# Mutating a nanobody against a Streptomycetaceae antitoxin

The target was a Streptomycetaceae protein annotated as the bifunctional DNA-binding transcriptional regulator and antitoxin of a YhaV-PrlF toxin-antitoxin module, or possibly one domain of it.

Target sequence: MDGLPASVDHDILAHRSIAAIATIRETLGCTVHQAVDAYARRYEELRRDRPGDFRQELRGDRPKDFRPSPEE

Starting nanobody: EVQLVESGGGVVQPGGSLRLSCAASGFTIDNYFMYWYRQAAGIERELIASILSDDLIDYVDSVKGRFTISRDNSENTMYLQMNSLRAEDTGLYYCAALDVRNPRIPDYWGQGTLVTVSS

A model of the two together, with the target as the first chain:
């Protein structure tokens, strides 16, 4: 996106959504709602184009090296 | 049971004040972008105030200086303080919330509370 710092994508990928929105608002001089809309559009682009770059914060499946709690 | 429930609407004279509440249940409002729309008869919904954090608040020009949006995470409730009310403020007021951590989730909406400014 022309005029947005690289930190916006980094923040989105790291699940720092509020920081990304704040940067967009400051950079574009827009309303918060407009910044949220821009954030949501970029989020969708990153999910489509770079899905493997999102930081894993919550997992619905277990990695192969993970052992369930009941087996201590 | 995810719900947003507005309250505090009513009939007031011009120049009066009302405080609207938007109580959330089924989720905590901490990381949500929250906002108020209003809809007058025959007009599309108008976004009037929004809050993401104490430093990320906006108002439409027609309400600046008269309306104040806030939220209280301990009560899980967003508020809209409306002062110096005018006839053009009459309408149905809706609150909404968006989870900014996953913007693919559709926004939650309340059913609205009616504000009538009668002169």
């Amino acid at each position: 996106m022309d005029g947005l710092p690289a930190s916006v994508d980094h923040d989105i990928l790291a699940h720092r959504s509020i920081a990304a929105i704040a940067t967009i608002r400051e950079t574009l001089g827009c309303t918060v709602h407009q910044a949220v809309d821009a954030y949501a559009r970029r989020y969708e682009e990153l999910r489509r184009d770079r899905p493997g770059d999102f930081r894993q914060e919550l997992r619905g499946d277990r990695p192969k090296d993970f052992r369930p709690s009941p087996e201590e | 049971e995810v719900q947003l429930v507005e309250s505090g609407g009513g009939v007031v004279q011009p120049g009066g004040s009302l405080r609207l509440s938007c109580a959330a249940s089924g989720f905590t409002i901490d990381n949500y972008f929250m906002y108020w729309y209003r809809q007058a008869a025959g007009i599309e919904r108008e976004l009037i105030a929004s809050i993401l954090s104490d430093d990320l608040i906006d108002y439409v020009d027609s309400v600046k200086g008269r309306f104040t949006i806030s939220r209280d995470n301990s009560e899980n409730t967003m508020y809209l303080q409306m002062n110096s009310l005018r006839a053009e403020d009459t309408g149905l007021y809706y609150c909404a919330a968006l989870d900014v951590r996953n913007p693919r989730i559709p926004d939650y909406w309340g059913q609205g509370t009616l504000v009538t400014v009668s002169s």

The site was mostly helical. Numbered sequentially, as both chains are here, target Ile18, Ile21, Val32 and Val36 offered a hydrophobic surface, accompanied by Ser17, Arg25, His33, Tyr39, Tyr43, Glu44 and Arg47. The nanobody met it with Phe33 from CDR1, framework Leu47, Leu52, Leu56 and Asp58 from CDR2, and Leu98, Val100, Pro103 and Arg104 from CDR3.

All structures and binding effects were computed rather than measured. Each mutant was made from the working design, meaning the best nanobody so far, and residues are the nanobody's unless marked as the target's.

## Phenylalanine 33 to glutamine, aspartate 58 to glycine, arginine 101 to methionine

One would expect this triple mutant to bind far more weakly than the starting design. Phe33 had covered target Val32, His33 and Val36, and Asp58 had formed a salt bridge with target Arg25, while Arg101 was peripheral. No reliable pose emerged, but losing both the ring and the charge pair was a plausible cause.

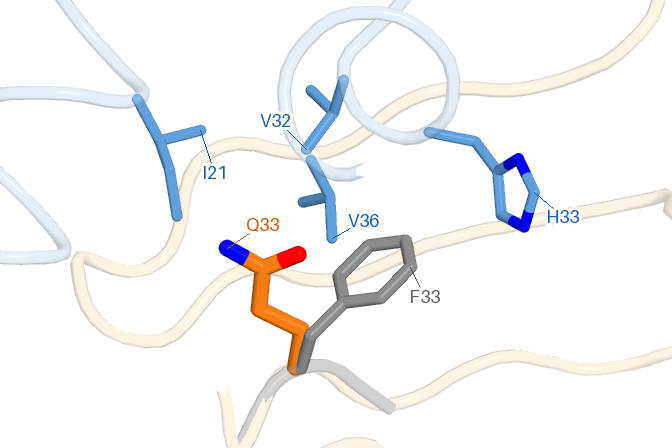
Phenylalanine 33 to glutamine, overlaid on the earlier pose, with the old side chain gray, the new one orange and target Ile21, Val32, His33 and Val36 blue. Throughout, dashed lines are the polar contacts of just the one model drawn; the description keeps to bonds found in a majority of the models.

## Leucine 52 to tryptophan

With Trp52 in place, predicted binding was far worse than the working design's. Leu52 had rested against target Ile18 and Ile21. The mutant could not be placed with confidence, perhaps because an indole was too bulky for that spot.

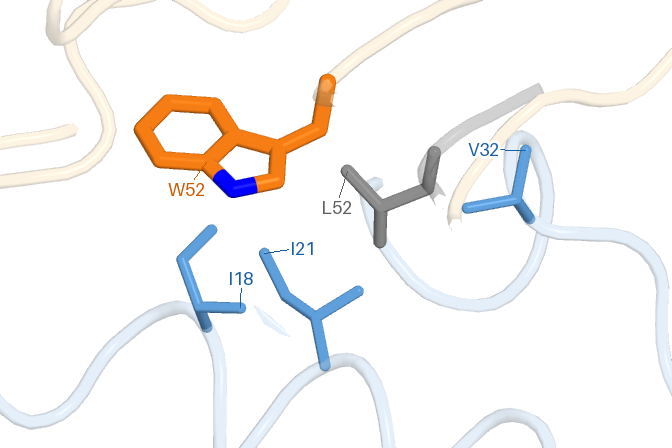
Leucine 52 to tryptophan beside target Ile18, Ile21 and Val32.

## Valine 100 to tryptophan, arginine 101 to histidine

The predicted affinity of this pair came out far behind, with no trustworthy pose. Val100 had lain against target Ser17 and Ile21 and made backbone hydrogen bonds to target Ser17 and Tyr39. A large ring might have prevented that close approach, though His101 could also have contributed.

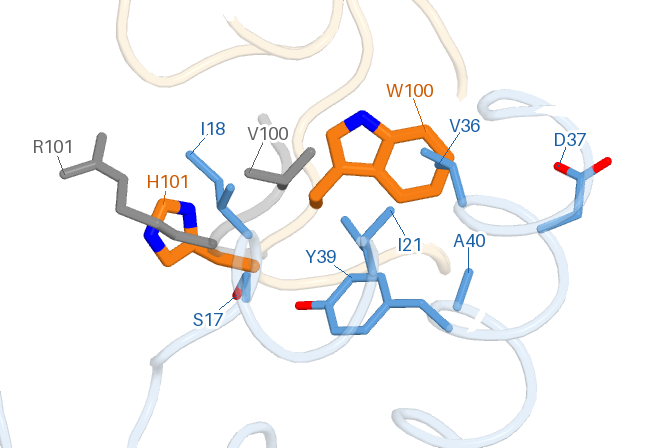
Valine 100 to tryptophan and arginine 101 to histidine on the earlier pose, near target Ser17, Ile21 and Tyr39.

## Asparagine 31 to aspartate, phenylalanine 33 to leucine, valine 100 to isoleucine

These three mutations were expected to weaken binding. The pose shifted, Leu33 fell short of target Val32, and Ile100 reached target Ile18 but lost the backbone bond to target Ser17. Leu56 and Arg104 also lost some packing, and a new salt bridge from Arg101 to target Glu57 apparently did not compensate.

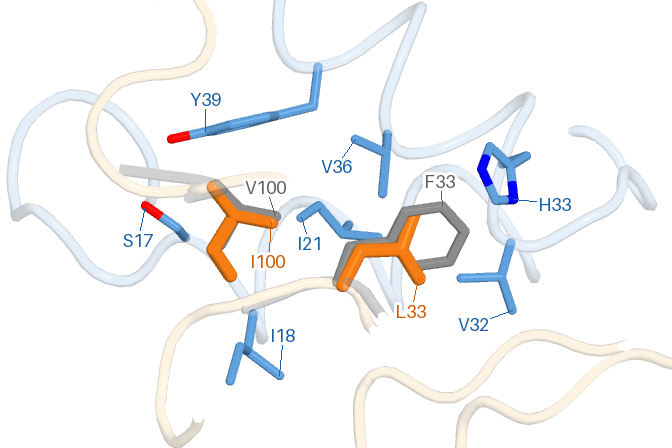
Valine 100 to isoleucine and phenylalanine 33 to leucine on the new pose, near target Ser17, Ile18 and Val32.

## Valine 100 to alanine

With Ala100 alone, the modelled nanobody engaged the target far worse, and its pose was uncertain. Alanine has the same backbone groups as valine, so the two missing methyls probably mattered for seating the loop against target Ser17 and Ile21.

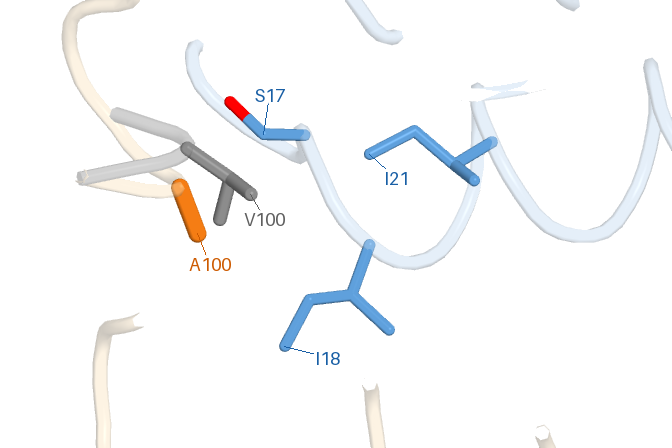
Valine 100 to alanine on the earlier pose, near target Ser17, Ile18 and Ile21.

## Leucine 56 to valine, isoleucine 57 to glutamine, asparagine 102 to valine

This mutant's computed affinity fell far behind the working design's, without a dependable pose. Leu56 had spanned target Ala22, Arg25 and Val32, whereas Ile57 and Asn102 only grazed the target. The shorter side chain at 56 was a natural suspect, though it was not tested alone.

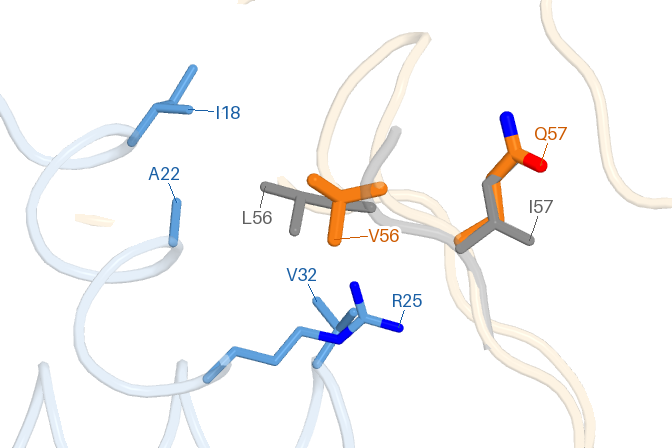
Leucine 56 to valine and isoleucine 57 to glutamine on the earlier pose, near target Ala22, Arg25 and Val32.

## Isoleucine 29 to aspartate

One would expect the Asp29 mutant to bind more tightly, and it became the working design. Neither residue at this CDR1 position made steady contact with the target. Arg101 gained a salt bridge to target Glu57, but the contacts gave no clear explanation for the improvement.

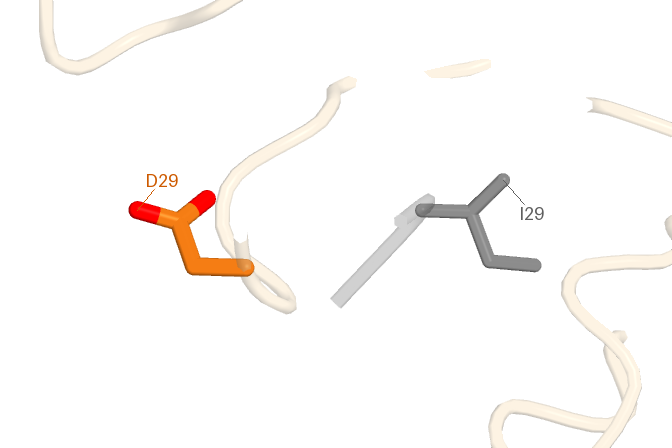
Isoleucine 29 to aspartate on the new pose, with no target residue close enough to draw.

## Aspartate 54 to glutamate

With Glu54, the target was predicted to be held about as well as before, and Asp54 stayed. Neither acid had a lasting target contact. The bridge from Arg101 to target Glu57 disappeared at no evident cost, suggesting that it was worth little.

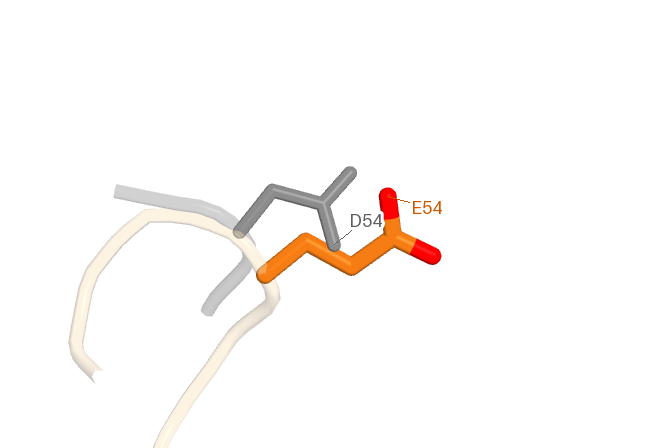
Aspartate 54 to glutamate, with no target residue in range.

## Serine 50 to tyrosine

The modelled affinity of the Tyr50 mutant came out behind. Ser50 had only brushed target Val32 and His33. The new ring settled against that histidine while Tyr35 lost its own contact there, so the extra bulk seemed to displace an existing interaction.

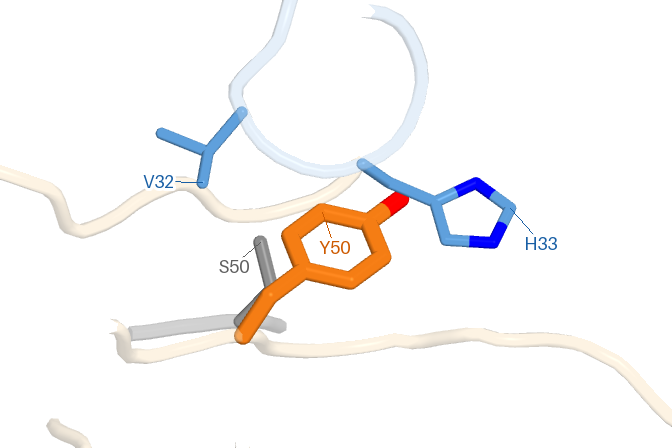
Serine 50 to tyrosine beside target Val32 and His33.

## Proline 103 to asparagine, tyrosine 108 to glutamine

This double mutant was expected to bind far more weakly. Pro103 had lain across target Tyr39, Ala40 and Tyr43, but Asn103 kept only the alanine. The pose moved, and Val100 lost both backbone hydrogen bonds. Position 108 had no steady contact either way, which pointed to proline's rigid ring as a support for CDR3 without proving it.

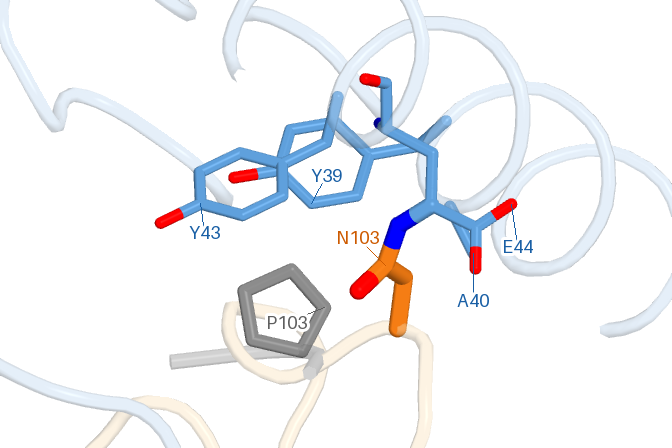
Proline 103 to asparagine beside target Tyr39, Ala40, Tyr43 and Glu44.

## Asparagine 31 to aspartate, phenylalanine 33 to tyrosine

With Asp31 and Tyr33 in place, predicted binding improved, and both joined the working design. Tyr33 preserved the ring's contacts with target Val32, His33 and Val36 and added a hydrogen bond to the histidine. Position 31 merely skimmed target Ile18 before and after, so the hydroxyl was the likelier contributor, although the two mutations were not separated.

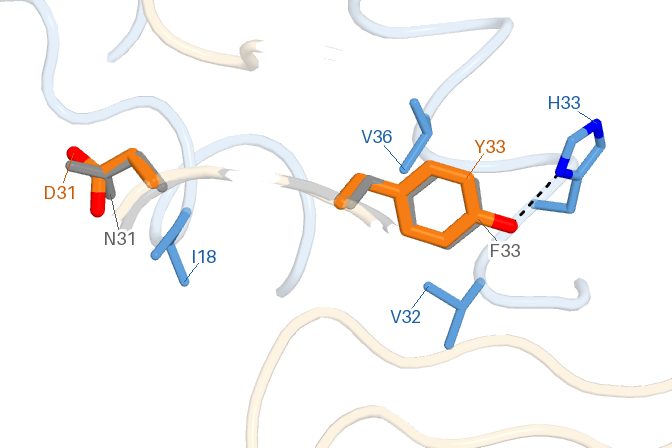
Phenylalanine 33 to tyrosine and asparagine 31 to aspartate, with target Ile18, Val32, His33 and Val36.

## Leucine 52 to isoleucine, proline 103 to alanine

The computed affinity of this pair trailed the working design's by a wide margin. The contacts did not explain it: Ile52 kept target Ile18 and Ile21 and added target Val32, while Ala103 retained proline's partners. A looser loop or a poorer side-chain fit might have been responsible.

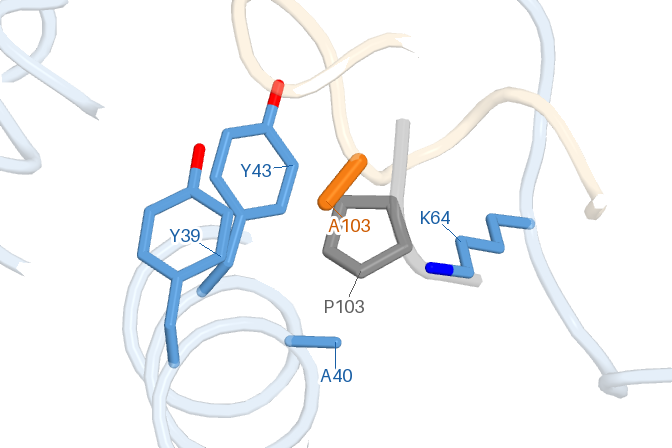
Proline 103 to alanine beside target Tyr39, Ala40 and Tyr43.

## Tyrosine 33 to phenylalanine, valine 100 to isoleucine

One would expect weaker binding with Phe33 and Ile100 together. Removing the hydroxyl cost the hydrogen bond to target His33, while Ile100 kept both backbone bonds and also touched target Ile18. This fitted a useful role for the hydroxyl, but isoleucine could have carried its own penalty.

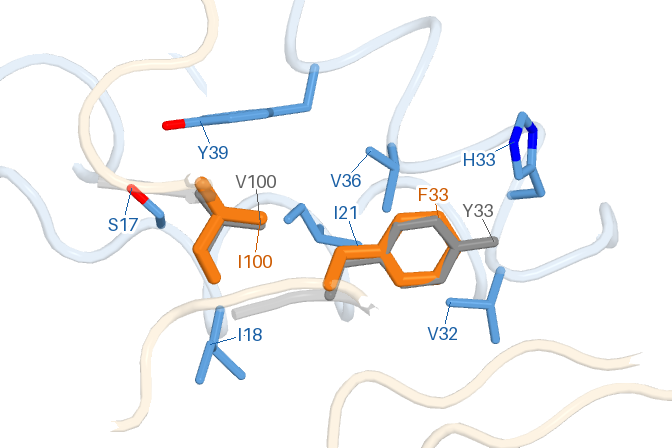
Valine 100 to isoleucine and tyrosine 33 to phenylalanine, with target Ser17, Ile18 and His33.

## Tyrosine 33 to leucine, aspartate 55 to serine, valine 100 to isoleucine

With these three mutations, modelled engagement was far worse. Leu33 gave up target Val32 and the hydrogen bond to target His33, and Ile100 lost the backbone bond to target Ser17. Position 55 remained marginal. Pro103 and Arg104 also came off target Tyr39 and Tyr43, respectively, and together these losses seemed to outweigh gains such as a backbone bond from Ile57 to target Arg25.

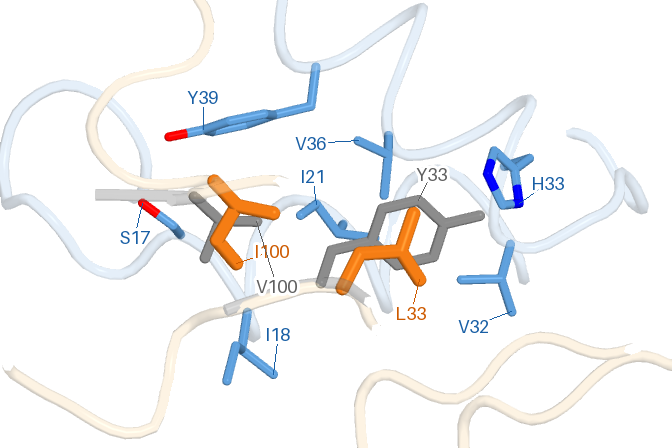
Valine 100 to isoleucine and tyrosine 33 to leucine, with target Ser17, Val32 and His33.

## Leucine 98 to phenylalanine

The predicted affinity of the Phe98 mutant came out about even, so the working design was unchanged. Both side chains leaned on target Val36, and the larger one found no new partner.

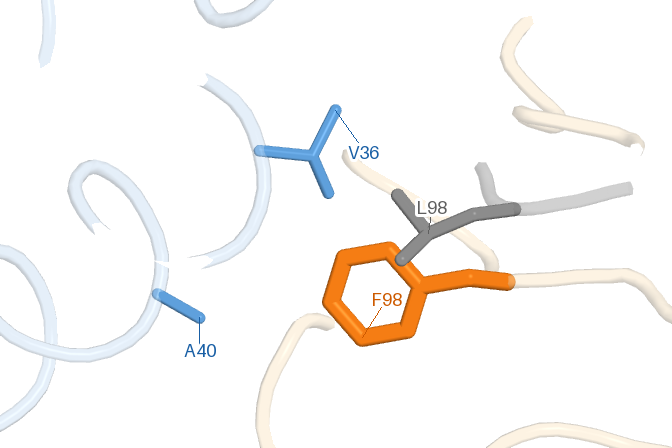
Leucine 98 to phenylalanine beside target Val36 and Ala40.

## Proline 103 to alanine, arginine 104 to lysine

This pair was expected to bind far more weakly. Arg104 had rested on target Tyr43 and Arg47, despite the latter's like charge, and formed a salt bridge with target Glu44. Lys104 merely touched the glutamate. Ala103 kept its contacts, but Leu98 left target Val36. Both the flat guanidinium group and proline's stiffness may have been missed.

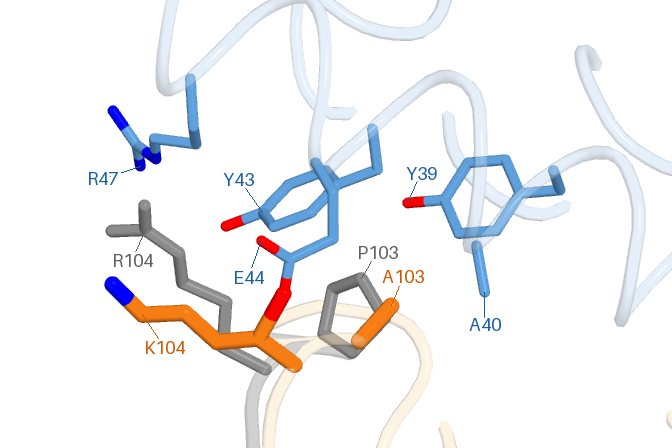
Proline 103 to alanine and arginine 104 to lysine, with target Tyr43, Glu44 and Arg47.

## Serine 53 to threonine, leucine 98 to phenylalanine, arginine 101 to serine

With Thr53, Phe98 and Ser101, the target was predicted to be engaged better, and all three were carried forward. Thr53 gained packing against target Ile18, plausibly through its extra methyl, and Phe98 stayed on target Val36. Position 101 lost its bridge to target Glu57, and Pro103 slipped off target Ala40. Since Phe98 alone had been neutral, the gain probably involved one or both of the other mutations.

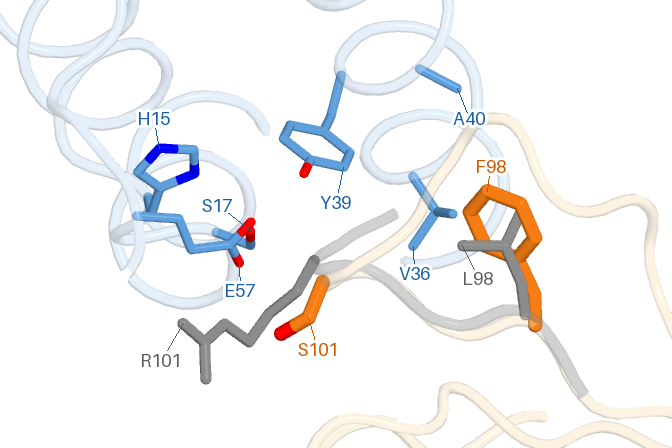
Arginine 101 to serine and leucine 98 to phenylalanine, with target Ser17, Val36 and Glu57.

## Serine 101 to glutamine

The computed affinity of the Gln101 mutant was roughly level with the working design's, and Ser101 stayed. Serine had grazed target Ser17, and glutamine added only a faint touch on target His15, consistent with a tolerant position at the rim.

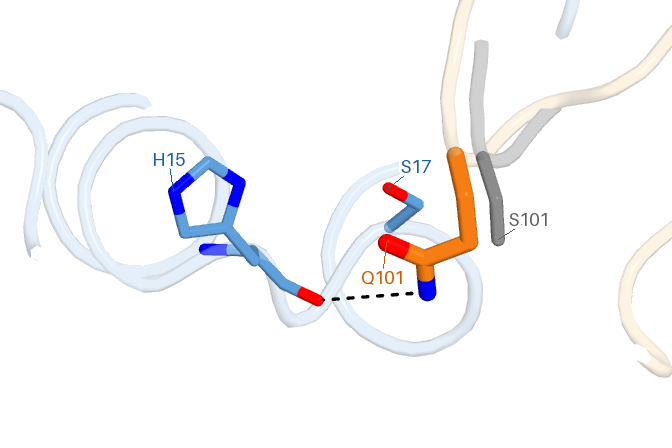
Serine 101 to glutamine beside target His15 and Ser17.

## Aspartate 31 to glutamate, serine 50 to tyrosine, aspartate 58 to serine

One would expect far weaker binding from this triple mutant, which yielded no reliable pose. Asp58 had paired with target Arg25, lain against target Thr31 and Val32, and hydrogen-bonded to that valine's backbone. A short, neutral serine was unlikely to do all of that. However, Tyr50 had already been unfavorable alone, and the effect of Glu31 was unknown.

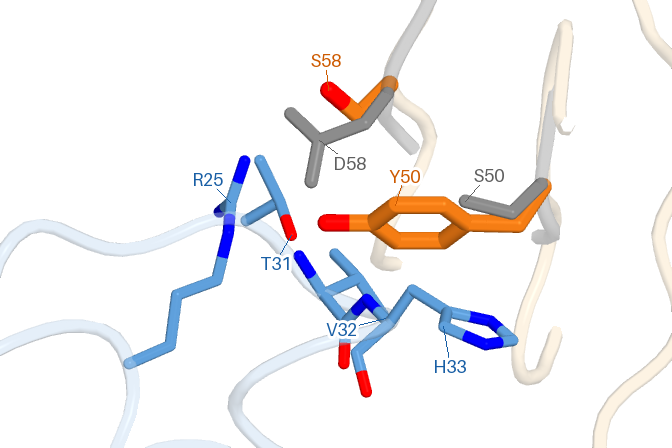
Aspartate 58 to serine and serine 50 to tyrosine on the earlier pose, near target Arg25, Thr31, Val32 and His33.

## The resulting design and what the target wants

The best design carried Asp29, Asp31, Tyr33, Thr53, Phe98 and Ser101. It had a confidently modelled interface and was predicted to bind far better than the starting nanobody.

Final sequence: EVQLVESGGGVVQPGGSLRLSCAASGFTDDDYYMYWYRQAAGIERELIASILTDDLIDYVDSVKGRFTISRDNSENTMYLQMNSLRAEDTGLYYCAAFDVSNPRIPDYWGQGTLVTVSS

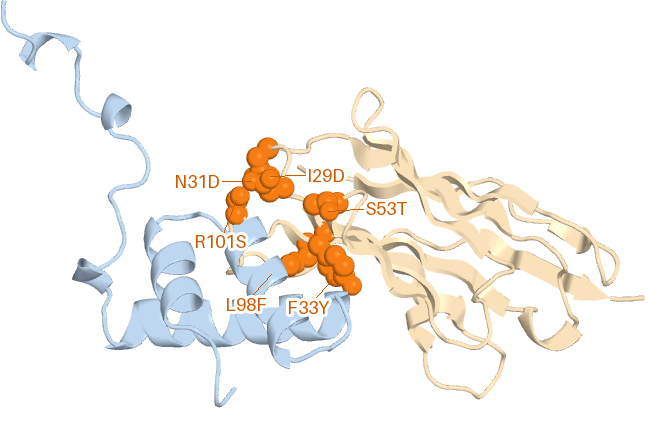
The final complex, with the target pale blue, the nanobody pale orange and the side chains that differ from the start as orange spheres.

The predictions favored an aromatic ring at nanobody position 33, preferably tyrosine, to cover target Val32 and Val36 and hydrogen-bond to target His33. Around target Ile18 and Ile21 they favored modest, well-fitted side chains: Leu52, Val100 and possibly Thr53. Tryptophan at 52 and alanine at 100 were each very costly alone, and every combination that enlarged Val100 fell behind.

They also favored keeping hydrophobic Leu56 and acidic Asp58 by target Arg25 and Val32, and rigid Pro103 and basic Arg104 along the target helix bearing Tyr39, Tyr43 and Glu44, although that evidence came only from combined mutations. Position 50 did better as serine than as bulky tyrosine. Position 98 accepted leucine or phenylalanine, positions 54 and 101 allowed some polar variation, and a salt bridge to target Glu57 looked dispensable. Aspartate was preferred to isoleucine at 29 without any steady target contact, so positions outside the interface also deserve a look.